# Designing a nanobody against YaaA

The target was the S4 domain-containing protein YaaA, from the Terrabacteria group.

Target sequence: MEKITTEYITLQQFLKFSGIAQTGGEAKIFVKEKEIYVNDEKENRRGRKLYPGDKVKVDGKTFEVL

Starting nanobody (VHH), numbered sequentially along the chain: EVQLAESGGGLVEPGGSLRLSCAASGRFRIIDTMGWGRQAPGKQRELVATINSGGRTNYVDSVKGRFTISRDNAKNTVYLQMNSLKPEDTAVYYCNALWEVSPDTGEFSWGQGTQVTVSS

A model of the two together, with the target as the first chain:
Amino acid sequence: MEKITTEYITLQQFLKFSGIAQTGGEAKIFVKEKEIYVNDEKENRRGRKLYPGDKVKVDGKTFEVL
Amino acid sequence: EVQLAESGGGLVEPGGSLRLSCAASGRFRIIDTMGWGRQAPGKQRELVATINSGGRTNYVDSVKGRFTISRDNAKNTVYLQMNSLKPEDTAVYYCNALWEVSPDTGEFSWGQGTQVTVSS
């Protein structure tokens, strides 16, 4: 039996979990309209994988994925 | 740093119920959001349910009416009551938390997961 474990979430999932976006459609719009940075680089893709150690800046706050 | 400890997973028959718990411990100012995600073999991780510090809940459509998320702020513990379980609910369920470290910074993490298997 093959066991698959992932250590990441997508930027879309983070935006929905944090309440910044309520839907995937909102997340798709928000990555283009908001100034969102991952590891200090502007990010426009809602499918960006976020791994432990990555930092997301949005709405003036910085969040570290652990 | 925050530690997340999940429990309550197991093997259950279709139509059965399980209650998951996740306790947060460690150093934090406040836990803004707690929740549950799941990942079935060969599939992407999905968010299942969230609850903020004020009690506002959100659910993925596939579990509405069957799953209930709740939270005990005094114990920093989130629960997921899963009723009317179906084979498609089989997955590793992991606890998620978003918390403040300072007014301008926060942290997001998830636990190691607990296996839920719905099978006859």

Nothing was measured: every structure and outcome described here came from computational prediction.

## CDR3 and the target's helical face

The first mutant combined G35A in CDR1 with F108G and S109T in CDR3, and it ranked worse than the starting design. It could not be placed reliably on the target. Binder Phe108 had rested against target Ile9, Phe14 and Phe17, whereas binder Gly35 and Ser109 had only grazed the surface. Removing the phenyl ring probably emptied a hydrophobic site, although the three mutations were not separated.

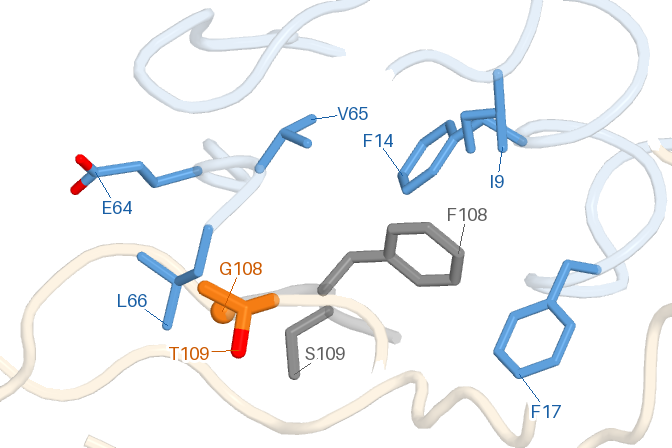
F108G and S109T overlaid on the earlier pose near target Ile9, Phe14, Phe17 and Leu66, with old side chains gray, new ones orange and target residues blue. Only one of the repeated predictions is pictured each time, with dashes for its possible hydrogen bonds; only those that persist from model to model count as bonds in the text.

With L98I, E100Y and D104G, all in CDR3, predicted binding was essentially unchanged. Binder Ile98 added target Phe14 to the leucine's contacts, and the new Tyr100 hydrogen-bonded to target Lys61 and lay against Phe63. Binder Gly104 kept the main-chain hydrogen bond to target Thr62, which needs no side chain. The extra contacts brought no net gain, and the starting design remained the parent sequence.

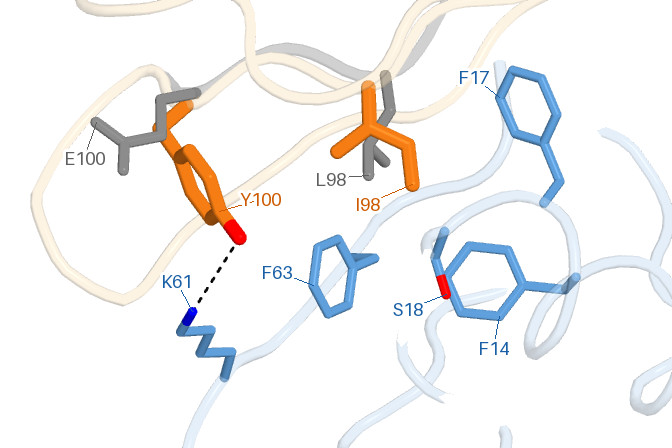
L98I and E100Y beside target Phe14, Phe17, Lys61 and Phe63.

A mutant carrying T33D in CDR1, L98I and F108A ranked worse, and no dependable binding mode emerged. L98I had been tolerated in the preceding combination, so suspicion fell on the other two mutations. Aspartate put a charge where binder Thr33 had touched target Phe17, and alanine was probably too small to fill the space left by binder Phe108.

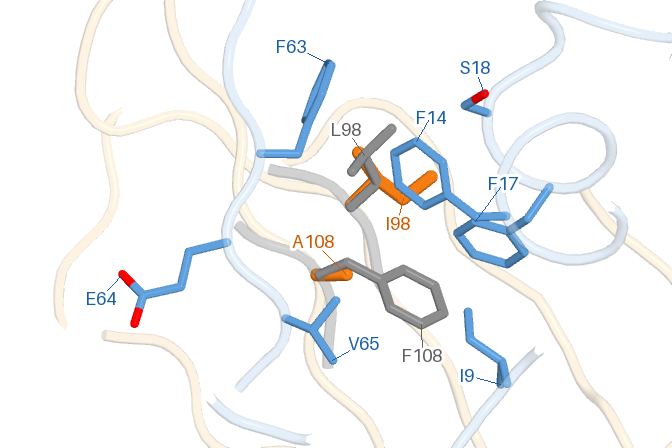
F108A and L98I superimposed on the earlier pose, with target Ile9, Phe14, Phe17 and Phe63.

## CDR3 along the target's strand

The single mutation E107Y greatly improved predicted binding. Binder Glu107 had touched target Leu66 but sat close to the equally negative Glu64. Tyrosine removed that like-charge pairing and laid its ring against both residues, which plausibly accounted for the gain. Elsewhere, binder Ile31 reached target Phe63 and binder Gln44 hydrogen-bonded to target Tyr8. This mutant became the parent sequence.

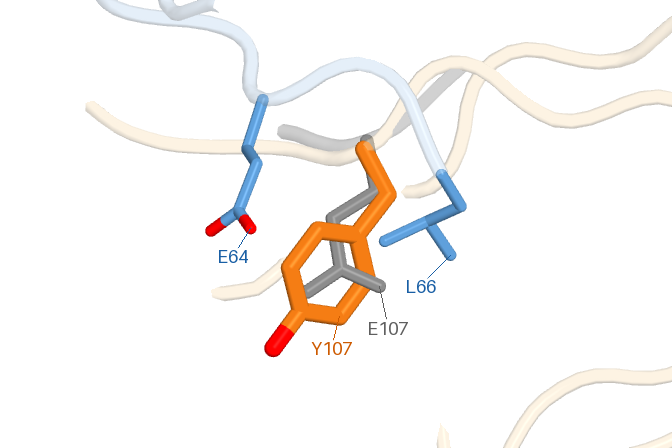
E107Y next to target Glu64 and Leu66.

Y107P ranked worse than the new parent sequence. Proline still touched target Leu66 but no longer reached Glu64, and binder Ile31, Asn96 and Trp110 lost contacts too. This stretch of CDR3 paired with the target's strand through main-chain hydrogen bonds, and proline, with its constrained backbone, may have suited that geometry poorly.

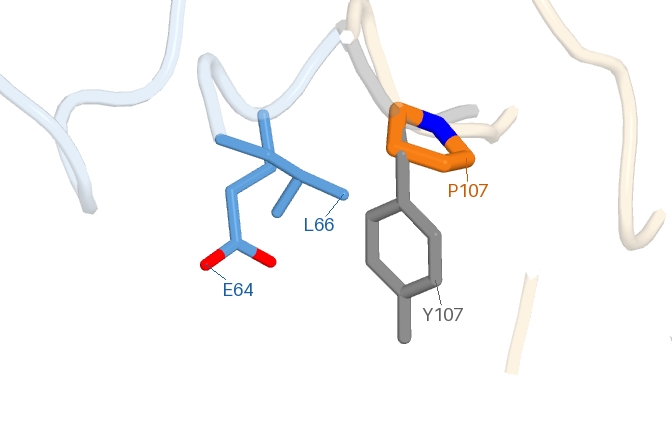
Y107P with target Glu64 and Leu66.

Predicted binding fell sharply when N96V, G106M and Y107K were introduced together. Binder Val96 still touched target Phe17, and binder Lys107 still lay against target Glu64 and Leu66. Binder Met106 preserved the main-chain pairing and added a contact with target Phe63, while binder Ile31 lost its own. These modest differences did not explain so large a drop, and no single mutation could be blamed.

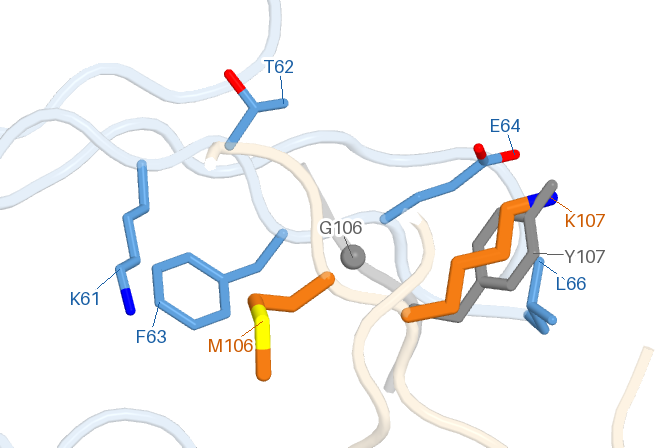
G106M and Y107K along target Lys61 to Glu64 and Leu66.

The mutant with F28I in CDR1, T105V and Y107A ranked worse. Binder position 28 had no lasting contact with the target in either form, and position 105 only brushed target Thr62. The likeliest cause was therefore the alanine at 107, which retained target Leu66 but was too short to cover Glu64.

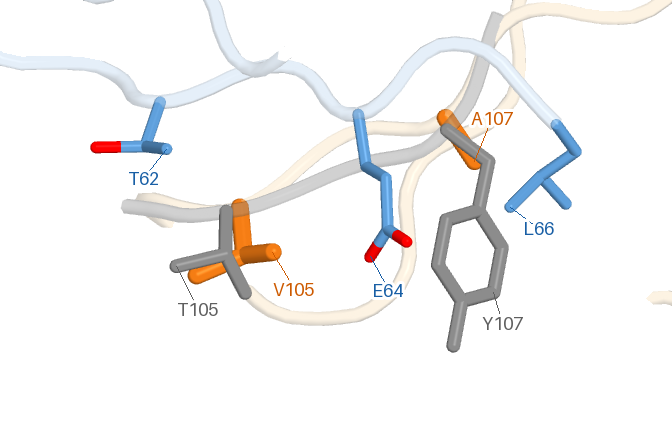
Y107A and T105V near target Thr62, Glu64 and Leu66.

G106R alone caused a large reduction in predicted binding. Like the glycine, binder Arg106 made main-chain hydrogen bonds to target Thr62 and Glu64. Its side chain reached target Phe63 but brought a positive charge close to Lys61. Repulsion probably unsettled the loop, since binder Asp104 lost its main-chain bond to target Thr62 and binder Ser109 left target Leu66.

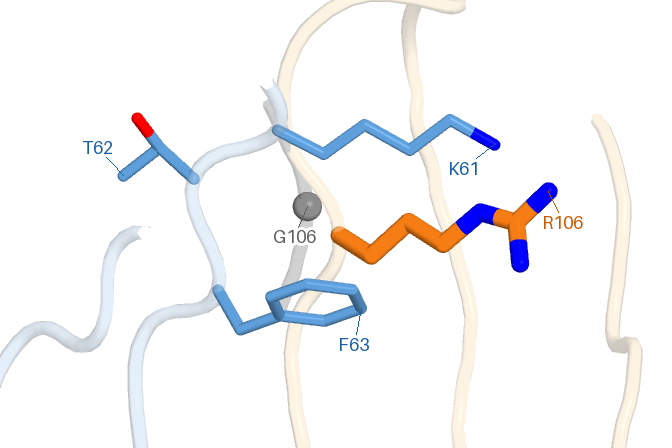
G106R beside target Lys61, Thr62 and Phe63.

At the same position, G106Y ranked better. Binder Tyr106 kept the main-chain pairing and settled against target Lys61 and Phe63, and binder Asp104 also came to touch that lysine. A neutral ring can cover both a phenyl group and the hydrocarbon stem of lysine without repelling its charge, which may explain the contrast with arginine. Binder Ile31 again lost target Phe63, so that contact appeared dispensable. The parent sequence now carried Tyr106 and Tyr107.

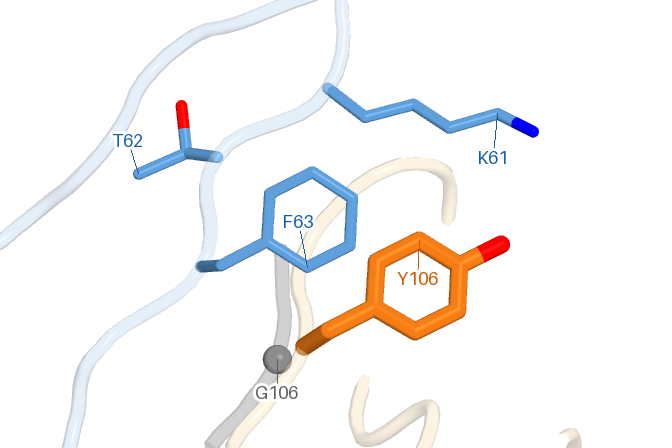
G106Y beside target Lys61, Thr62 and Phe63.

## CDR1, CDR2 and the target's helix and loops

N58I, in CDR2, left the ranking about where it was. Binder Asn58 had hydrogen-bonded to the backbone of target Gln22, and isoleucine replaced that bond with a nonpolar contact on the same residue. The two interactions seemed roughly interchangeable, and the parent sequence kept its asparagine.

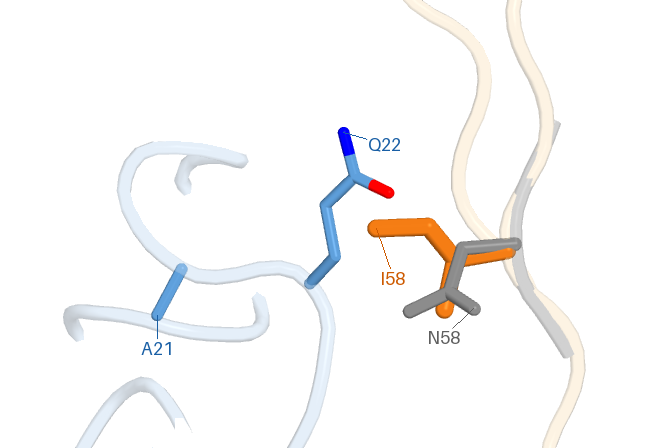
N58I near target Ala21 and Gln22.

Together, T33R, F108M and S109L improved predicted binding. In the parent sequence, binder Thr33 touched target Ser18 and hydrogen-bonded to its backbone; arginine did the same and extended to Gly19. Binder Met108 gave up target Ile9 and gained Ser18, while keeping Phe14, Phe17 and the main-chain bonds to Glu64 and Leu66. Binder Leu109 offered target Leu66 a greasier partner than serine had.

Nearby, binder Arg45 picked up target Ile9, binder Leu47 formed a backbone hydrogen bond with target Gln13, and binder Trp99 touched target Leu66. The credit could not be divided among the three mutations, and all passed into the parent sequence.

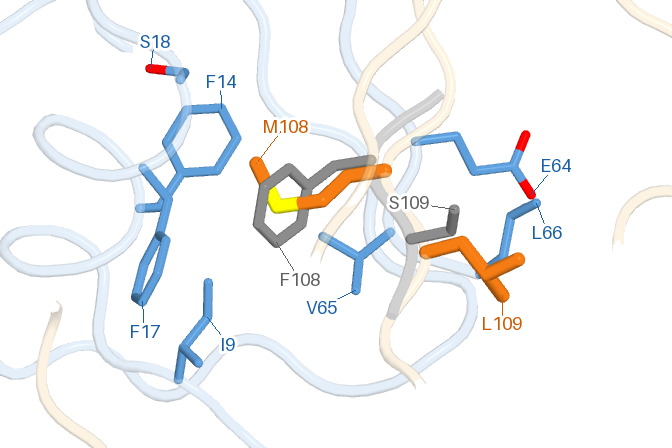
F108M and S109L among target Ile9, Phe14, Phe17, Ser18 and Leu66.

T105S made no appreciable difference to predicted binding. Threonine and serine alike only skimmed target Thr62, so the missing methyl group probably had little to do. A new contact between binder Gln39 and target Thr6 brought no evident benefit, and the mutation was not kept.

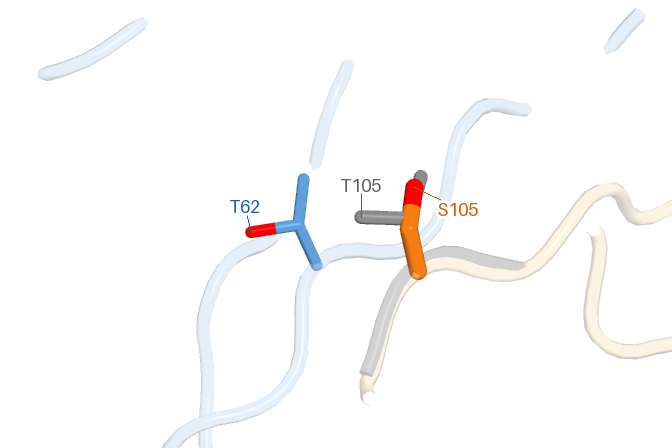
T105S next to target Thr62.

The combination of T50Y in CDR2 with N96R and Y107N ranked worse. Binder Tyr50 pressed on target Lys16 and Phe17, where threonine had hardly reached. Binder Arg96 added target Ile9 and a hydrogen bond to the backbone of Tyr8, while binder Asn107 lost target Glu64. The nanobody shifted, separating binder Arg33 from target Gly19, binder Arg45 from target Ile9 and binder Leu47 from its bond with target Gln13. The two bulkier side chains may have made their contacts by displacing a better arrangement.

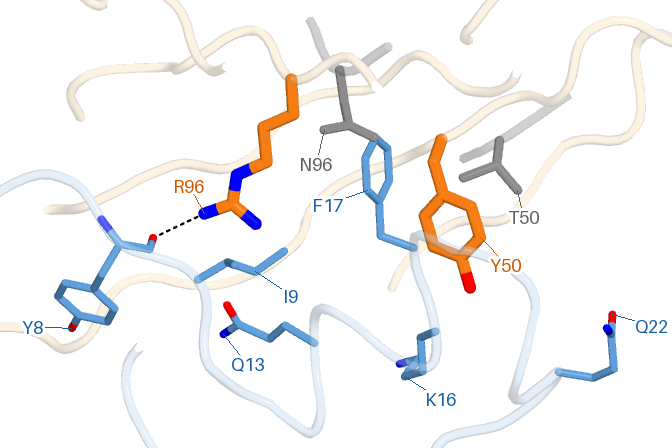
N96R and T50Y near target Tyr8, Ile9, Lys16 and Phe17.

R33Y ranked far worse than the parent sequence. Tyrosine still touched target Gly19 but lost both the contact with Ser18 and the hydrogen bond to its backbone. Exposed carbonyl groups at the end of a helix welcome hydrogen-bond donors. Threonine and arginine had both made a bond here, whereas the rigid ring apparently could not bring its hydroxyl into position.

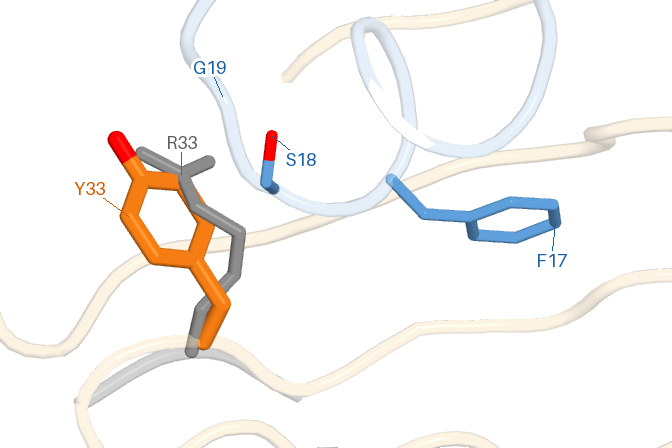
R33Y with target Phe17, Ser18 and Gly19.

## The CDR3 strand and its neighbors

Predicted binding was about the same after Y107H. Histidine stayed against target Leu66 but no longer lay on Glu64. Covering that glutamate was thus not essential, and a sizable side chain without negative charge may have been enough. The parent sequence retained Tyr107.

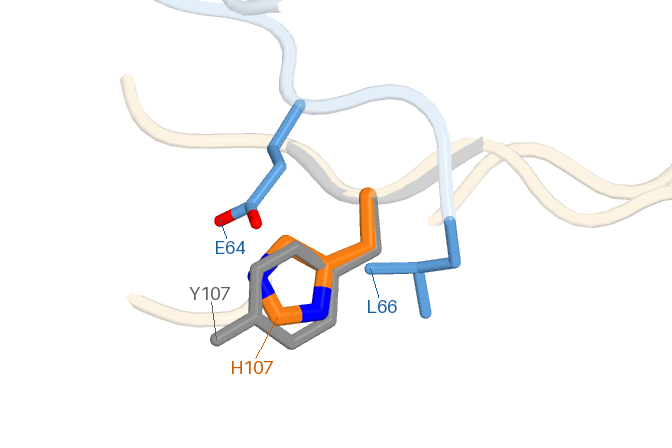
Y107H next to target Glu64 and Leu66.

M108Q reduced predicted binding. Glutamine kept the main-chain bonds to target Glu64 and Leu66 and still touched Phe14, but it lost Phe17 and Ser18. Because glutamine and methionine are similar in size, the result suggested that this site needed hydrophobic character as well as bulk.

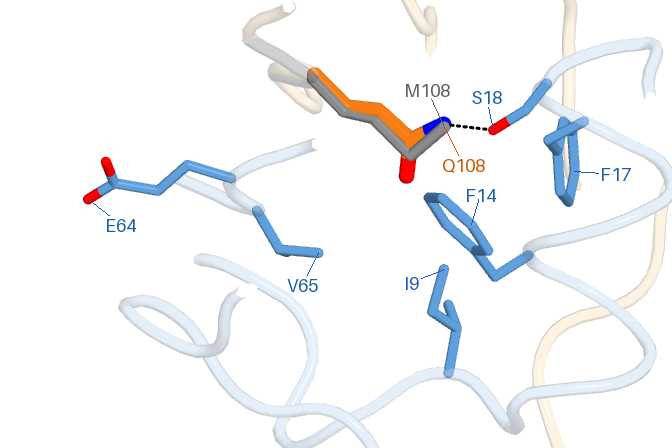
M108Q among target Phe14, Phe17, Ser18 and Glu64.

Y107R ranked about level with the parent sequence and was not adopted. Arginine formed a salt bridge with target Glu64 and remained in contact with Leu66. Exposed salt bridges often gain little, because both charges must give up some of their water. The tie supported the inference that much of the benefit of E107Y had come from removing the negative charge while keeping a large side chain.

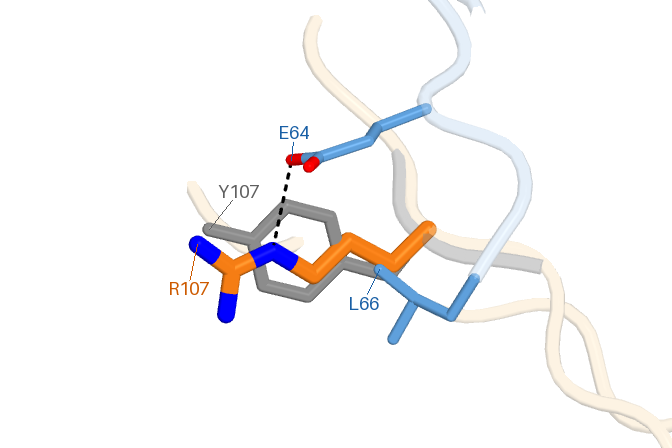
Y107R next to target Glu64 and Leu66.

A mutant with R33D, N58A and D104E showed greatly reduced predicted binding. Binder Asp33 scarcely reached target Ser18, losing the hydrogen bond and the contact with Gly19. Binder Ala58 lost hold of target Gln22, while binder Glu104 preserved the aspartate's contacts with target Lys61 and Thr62. Position 33 was the leading suspect, given the result for R33Y and a carboxylate's inability to donate a hydrogen bond, but the other mutations may have contributed.

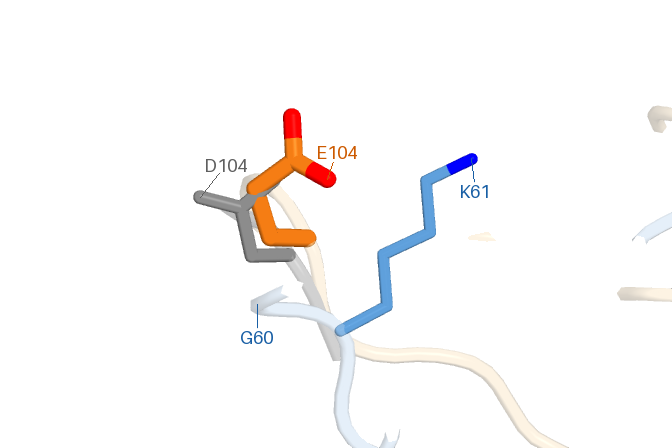
D104E near target Gly60 and Lys61.

## The complete interface

The best design carried T33R, G106Y, E107Y, F108M and S109L. It ranked far better than the starting nanobody, and its interface was predicted with confidence.

Final sequence: EVQLAESGGGLVEPGGSLRLSCAASGRFRIIDRMGWGRQAPGKQRELVATINSGGRTNYVDSVKGRFTISRDNAKNTVYLQMNSLKPEDTAVYYCNALWEVSPDTYYMLWGQGTQVTVSS

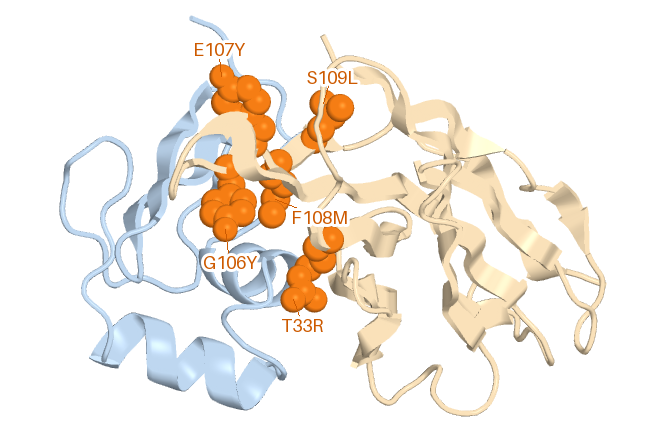
The whole final complex, with the target pale blue, the binder pale orange and the side chains that differ from the start shown as orange spheres.

## What the target wants from a binder

The predictions favored a CDR3 that paired with the target's strand, with binder positions 104, 106 and 108 making main-chain hydrogen bonds to target Thr62, Glu64 and Leu66. Position 106 did best with a neutral aromatic ring over target Lys61 and Phe63. Position 107, beside target Glu64 and Leu66, suited tyrosine, histidine or arginine about equally. Position 108 called for a large hydrophobic side chain, methionine or phenylalanine, against target Phe14 and Phe17.

Beyond the strand, the predictions favored a hydrogen-bond donor at binder position 33 that could reach the backbone of target Ser18, as arginine did. Binder Leu47, Asn96, Leu98 and Trp110 surrounded the target's hydrophobic patch, and binder Trp99 and Leu109 covered target Leu66, although none was mutated alone. Binder positions 58 and 105 tolerated the single substitutions tried.

The choices to avoid were arginine at binder position 106 near target Lys61, glutamate or proline at 107, glutamine at 108 and tyrosine at 33. Very small residues at 107 or 108, aspartate at 33 and added bulk at 50 and 96 also looked unfavorable, though they were seen only in combinations.